The target is the molybdenum cofactor carrier from a Rhodospirillaceae bacterium.

Target sequence: MSSEPDSYVIDKIVSGGQTGVDRAALDAALRLGIECGGWCPLGRWAEDGEIAEHYPLQETESPDPAERTSLNVSESDGTLVLADEGLDDGSMLTVELAQKLGKSCLIFDFQGKGHVSDVRDWIVRDEVKILNVAGGRESTSPGIYELSIGFLTELFGSLKS

Starting minibinder: LDMEEIEERVAEFAKEEAERRSGRSYKVRSVVPILNGNEPNKLRFYVFLEEEDNEDDTITAYRIVFDEDSEELYIEEVREIKVQ

Structure prediction before any mutation:
Amino acid sequence: MSSEPDSYVIDKIVSGGQTGVDRAALDAALRLGIECGGWCPLGRWAEDGEIAEHYPLQETESPDPAERTSLNVSESDGTLVLADEGLDDGSMLTVELAQKLGKSCLIFDFQGKGHVSDVRDWIVRDEVKILNVAGGRESTSPGIYELSIGFLTELFGSLKS
Amino acid sequence: LDMEEIEERVAEFAKEEAERRSGRSYKVRSVVPILNGNEPNKLRFYVFLEEEDNEDDTITAYRIVFDEDSEELYIEEVREIKVQ
């Protein structure tokens, strides 16, 4: 039992701050004391309103979500995409962008047979230190925040060193 | 077959299907394996295609299954996505 702050295999969690998967990633990181951040659109826009100030996100120069997505992918070591019965269009574009940039990317679908340990093994294998988390927003994937917060809390908890 | 050969077959299959269905020419943008733990003898991929004269900034995505036992390919899903 260490008296020092918890140590994790990853250094940082990033997301775009949107509802659903993005928000769950930030909330899980904050709950566990893992550094988090990332890029959000100019104006801190999300579909549920302005992203709360306690989320330590940087604003891009454009209100276009595509700019923050590009920066979050390109400035991370790997992108985890969470889905529930398939990818929405935004998530598909994120996956394709990660591939074109030569960035490691993993799709986890809650309806599949995968497990938290599969994602942890990918993080270790690909030496992902800055993890970008992407996926559906609540309006297109109702309930995905709840699925994601549970999954990510377990995943991040399993990354303690 | 190794993974590189499987990906080449998957890409060509999706490209040929897109061209057959539309009568237009496509190029493969990327092939992305899917890790979601379904059947152990089946591999899944997204193939992202772009029409050669892509004035609409549209990407076509095919979800393809490669059955390792039979070495057959089939389509599970086709979608069109606006880039902008």

Every structure and every verdict on binding here comes from computation, with nothing measured.

What does I59K/I81L do to the starting design? The pair is predicted to weaken binding. In the binder's third strand, I59 grazes the target's helical residues L93 and E96, while I81, in the fourth strand, rests against target D89, M92 and L93. Lysine brings a charge to the edge of this partly greasy patch, and leucine moves isoleucine's branch farther from the backbone. The candidate has no reliable docked structure to show whether either matters, and the starting design remains the running best.

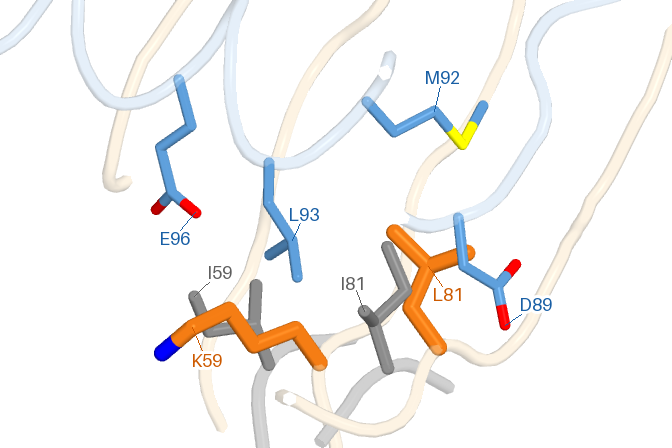
I59K/I81L near target D89, M92, L93 and E96, with old side chains in gray, new ones in orange and target residues in blue. Throughout, dashed lines are the polar contacts of just the one model drawn; some don't hold up in repeat predictions, and the text doesn't count them.

How does A61V, in the binder's third strand, fare on its own? The modelled interface improves. Alanine already touches target M92, and valine keeps that partner while adding two methyl groups. It probably fills the space beside the methionine more snugly, and its branched shape suits a strand. A61V becomes part of the running best.

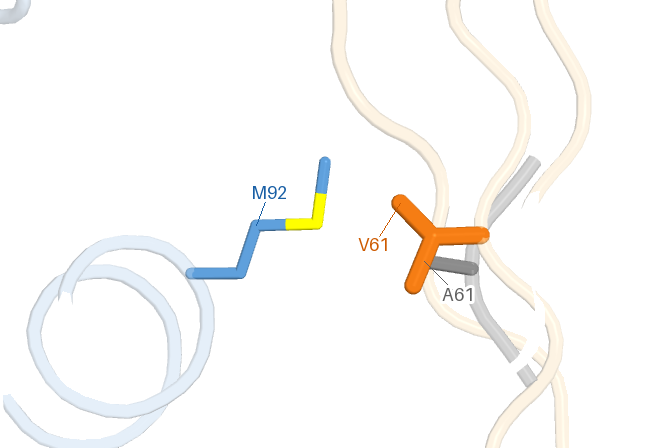
A61V beside target M92.

What about L35V/G37H, both in the loop after the binder's first strand? Predicted binding stays about level. Valine keeps leucine's contacts with target L106, F108 and D118, along with the backbone hydrogen bond to I107. Histidine, like the glycine before it, only skims the target loop around K113 and G114. Nearby, binder N38 trades a hydrogen bond to the K113 backbone for one to G112, and binder V32 gains contact with I107 as V31 loses its bond to Q99. These shifts may cancel out, and neither mutation is kept.

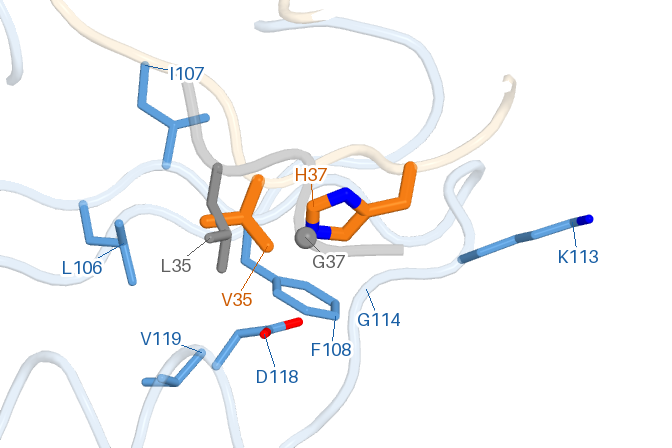
L35V/G37H with target L106, I107, F108, K113, G114 and D118.

What happens with I59L/R79M? The two are expected to hurt binding badly, and the candidate finds no convincing position on the target. Binder I59 is a marginal contact, but R79, in the fourth strand, forms a salt bridge with target D89, hydrogen-bonds to the L87 backbone and lies against M92. Methionine can imitate arginine's greasy stem but offers neither its charge nor its hydrogen-bond donors. That makes R79M the likelier culprit, though it is not tested alone.

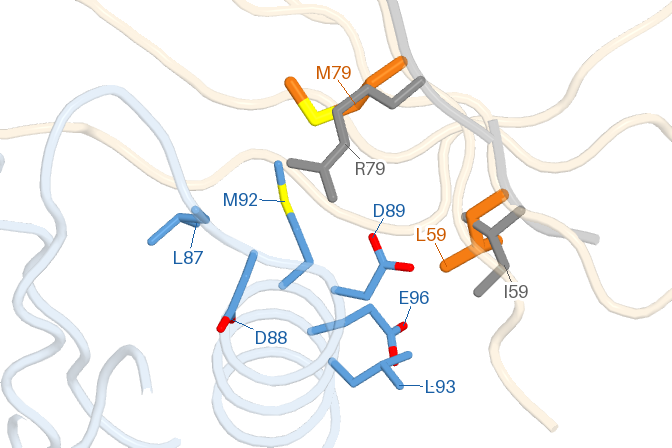
I59L/R79M with target L87, D88, D89, M92, L93 and E96.

Where does V32I/V83L lead? This candidate is predicted to diminish binding. In the binder's first strand, V32 sits against V95 and Q99 of the target helix, and isoleucine keeps V95 but exchanges Q99 for I107. Near the binder's C-terminus, V83 has no lasting partner, and leucine just reaches target L93. Such modest changes do not explain the decline, and the running best still carries only A61V.

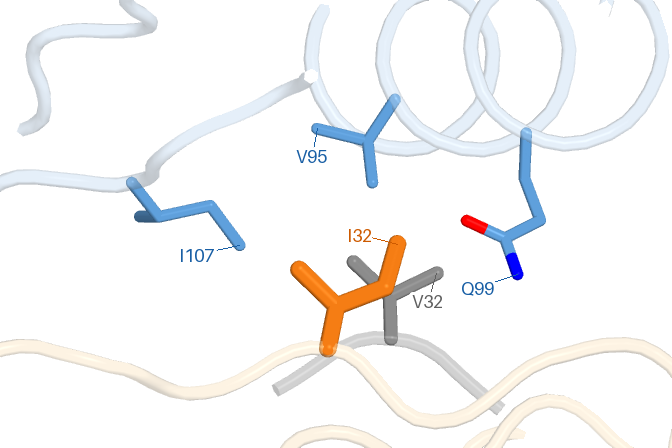
V32I among target V95, Q99 and I107.

And V32K/I34V? Here the modelled interface improves greatly. Lysine gives up valine's contacts with target V95 and Q99 and hydrogen-bonds to the backbone of C105, in a target strand. In the binder's adjoining loop, the smaller V34 keeps isoleucine's contact with I107. New hydrogen bonds also join the backbones of binder L35 and target D109, and binder Y46 to the L87 backbone, although V31's bond to Q99 and I81's contact with L93 disappear. A long polar side chain and a trimmed hydrophobic one may let the binder settle better along the target strand. Both mutations enter the running best, and the credit cannot be divided.

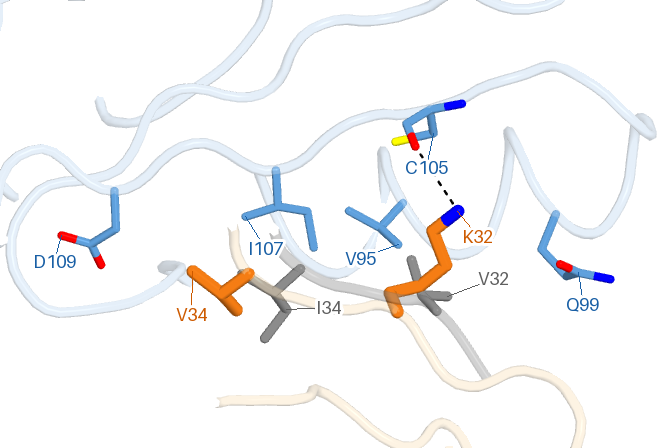
V32K/I34V with target V95, Q99, C105, I107 and D109.

What comes of R63S/Q84L? Predicted binding weakens sharply, with no dependable bound arrangement. In the binder's third strand, R63 only brushes target E85 and G86, and the terminal Q84 has a faint contact with target D64. Removing a positive charge near an acidic loop could be costly, but these light contacts do not account for so large an effect. The candidate is dropped.

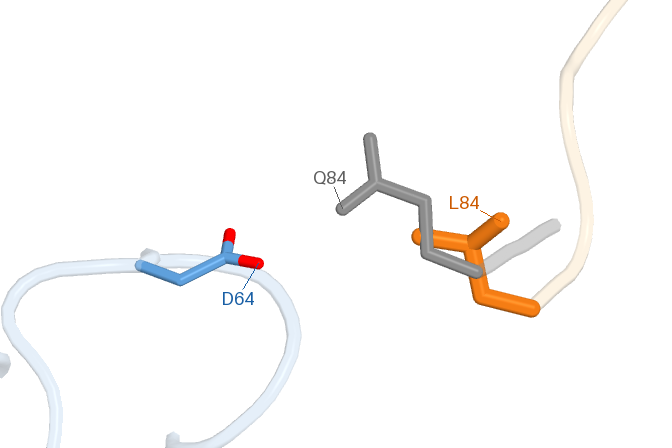
Q84L near target D64, with the variant laid onto the earlier design's pose.

How does the binder respond to V34K/E77P? These mutations are expected to hurt a great deal, and the model cannot place the binder with confidence. Lysine puts a charge where binder V34 makes a hydrophobic contact with target I107. Binder E77 hardly meets target M92, but it belongs to the fourth strand, where proline removes a backbone hydrogen-bond donor and could distort the sheet that holds R79. Either change might be enough, and neither is carried forward.

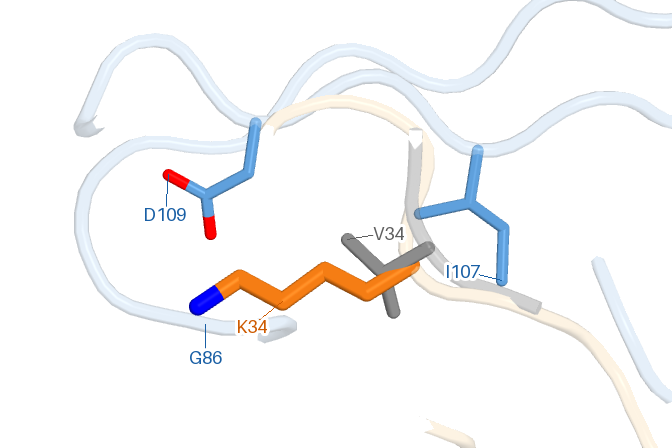
V34K near target G86, I107 and D109, with the variant laid onto the earlier design's pose.

What is the effect of V61D/R79Y? The modelled interface deteriorates severely, leaving no trustworthy docking. Aspartate replaces the binder's valine against target M92, bringing a negative charge to a hydrophobic spot on an already acidic helix. Tyrosine cannot reproduce R79's salt bridge with target D89, and it puts the arginine's contacts with L87, D88 and M92 at risk. Both are plausible causes, and the running best is unchanged.

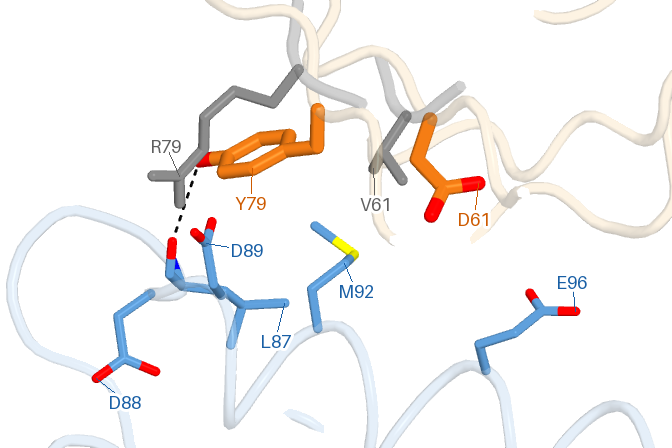
V61D/R79Y with target L87, D88, D89, M92 and E96.

What does I59T/R79W bring? It is predicted to diminish binding greatly, again without a credible complex. In the running best, binder I59 leans on target E96, and threonine is shorter and more polar. Tryptophan offers plenty of surface at position 79 but no charge to pair with target D89. Three rejected candidates now share an uncharged residue there, which suggests that the charge matters, although each carries a second mutation.

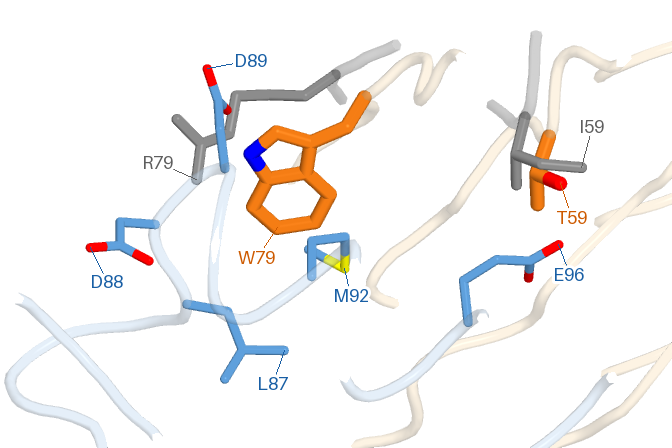
I59T/R79W with target L87, D88, D89, M92 and E96.

How does V61I/K82F turn out? The pair is predicted to weaken binding. Isoleucine still touches target M92, and phenylalanine in the binder's fourth strand grazes L93 just as the lysine does. Binder I81 regains contact with L93, but F48, in the second strand, loses M92. Perhaps the extra carbon at position 61 crowds its neighbour away from the methionine, though K82F may contribute too. V61 and K82 stay.

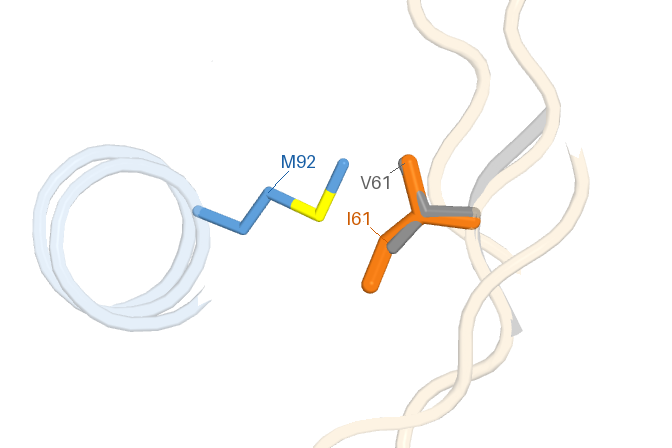
V61I beside target M92.

What follows from L35F/F48K? A large loss of binding is predicted, and the binder's placement becomes uncertain. Binder L35 nestles against target L106, F108 and D118 while its backbone bonds to I107 and D109, so a bulky ring could push those backbones apart. Binder F48 covers target M92, V95 and E96. Lysine might pair with the glutamate, but it would be a poor substitute for an aromatic face on the other two. The candidate is set aside.

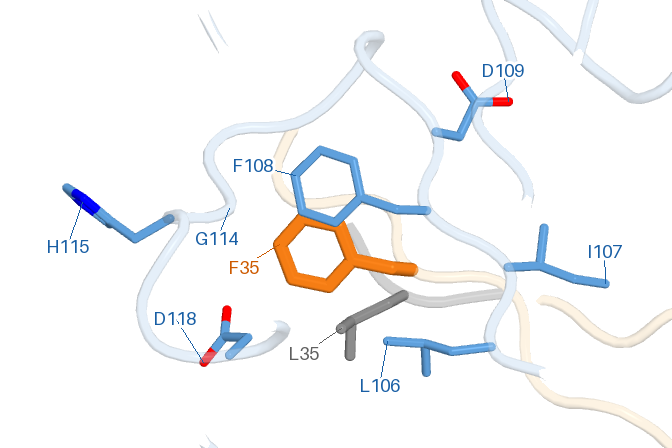
L35F with target L106, I107, F108, D109 and D118, the variant laid onto the earlier design's pose.

What about L35V/N36G in the binder's loop? This combination is predicted to boost binding. Valine preserves all of leucine's contacts, including the backbone bonds to target I107 and D109. Glycine surrenders asparagine's hydrogen bonds to the backbone of target D109, G112, K113 and G114, and only skims that region. Meanwhile, binder G37 gains a backbone hydrogen bond with D109. Glycine's flexibility may let the loop follow the target strand more comfortably. L35V also appears in an earlier, neutral candidate, but with a different partner and background, so neither mutation can claim the gain alone. Both join the running best.

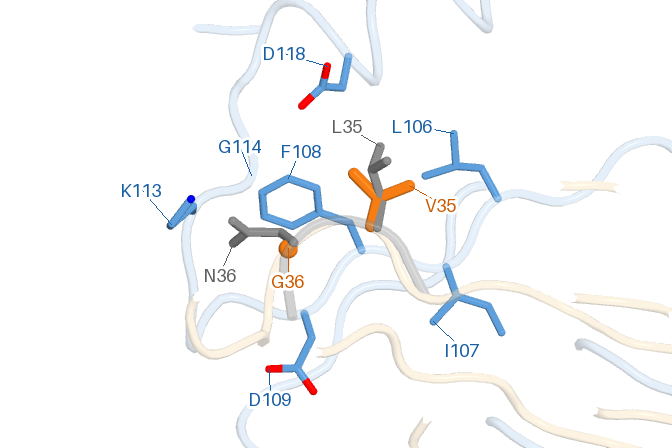
L35V/N36G with target L106, I107, F108, D109, K113, G114 and D118.

What does Y46D/I81V do? The modelled interface deteriorates heavily. In the binder's second strand, Y46 lies against target L87 and M92 and hydrogen-bonds to the L87 backbone, whereas the short, charged aspartate makes only glancing contact with L87 and I107. Valine at 81 keeps D89 and M92 and adds L93, so the missing tyrosine is the more likely cause. Elsewhere, binder K32 switches from C105 to Q99, F48 loses E96 and R79 loses D88. A new salt bridge from binder R63 to target D109 does not make up the difference, and the mutations are discarded.

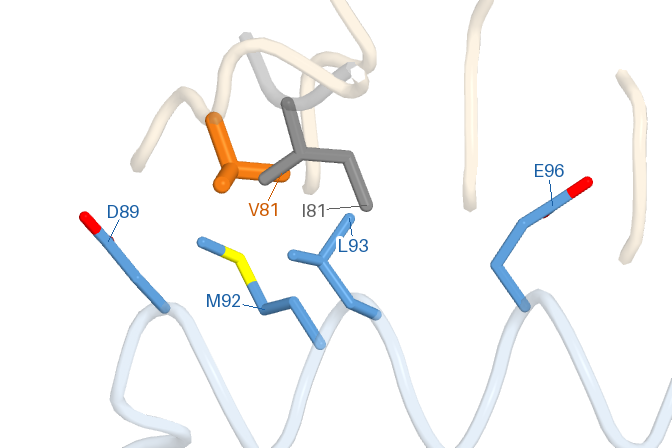
I81V with target D89, M92, L93 and E96.

How does E39Y/R79K compare? Binding is expected to remain much the same. Binder loop residue E39 has no stable partner, while tyrosine reaches target Q111 and G112. Lysine at 79 retains the D89 salt bridge and the M92 contact but loses the L87 hydrogen bond and the D88 contact. Binder G37 also lets go of D109, and I81 of D89. The result fits the idea that position 79 chiefly needs a positive charge, although the tyrosine could be masking a cost. The running best stands.

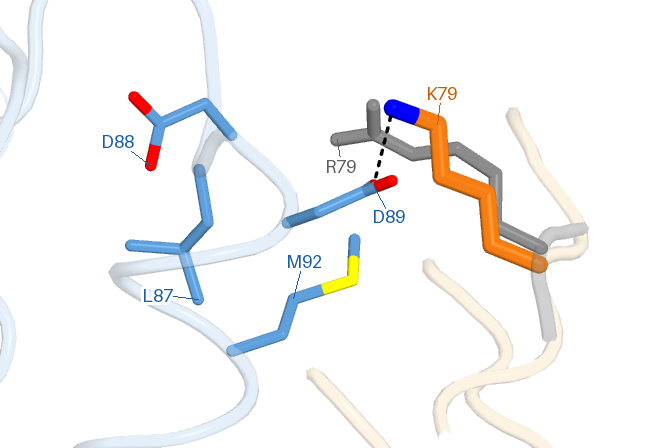
R79K with target L87, D88, D89 and M92.

The best design overall carries V32K/I34V/L35V/N36G/A61V. Its modelled interface is confidently placed and improves greatly on the start.

Final sequence: LDMEEIEERVAEFAKEEAERRSGRSYKVRSVKPVVGGNEPNKLRFYVFLEEEDNEDDTITVYRIVFDEDSEELYIEEVREIKVQ

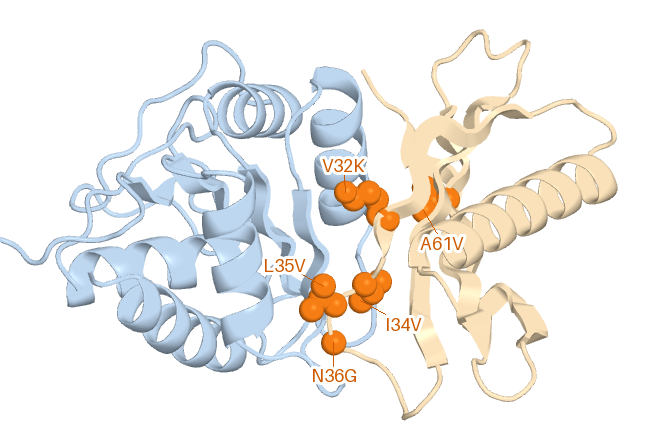
The whole final complex, with the target in pale blue, the binder in pale orange and the side chains that differ from the start as orange spheres.

The predictions favor a binder that holds both the target's helix around M92 and its strand from C105 to D109. On the helix side, they favor aromatic residues at binder positions 46 and 48, valine at 61 and isoleucine at 81, all gathered around M92, with I59 and a salt bridge from R29 meeting target E96. Position 79 appears to need a long, positively charged side chain for target D89, either arginine or possibly lysine.

Along the strand, the favored combination is lysine at binder position 32 reaching the C105 backbone, compact hydrophobic residues at 34 and 35, and glycines at 36 and 37, with the loop's backbone bonding to target I107 and D109. The predictions argue against charges at the hydrophobic positions 34, 46, 48 and 61, an uncharged residue at 79, extra bulk at 35 or 61, and proline in the fourth strand. Each of those warnings comes from paired mutations, so it is an inference about the individual position.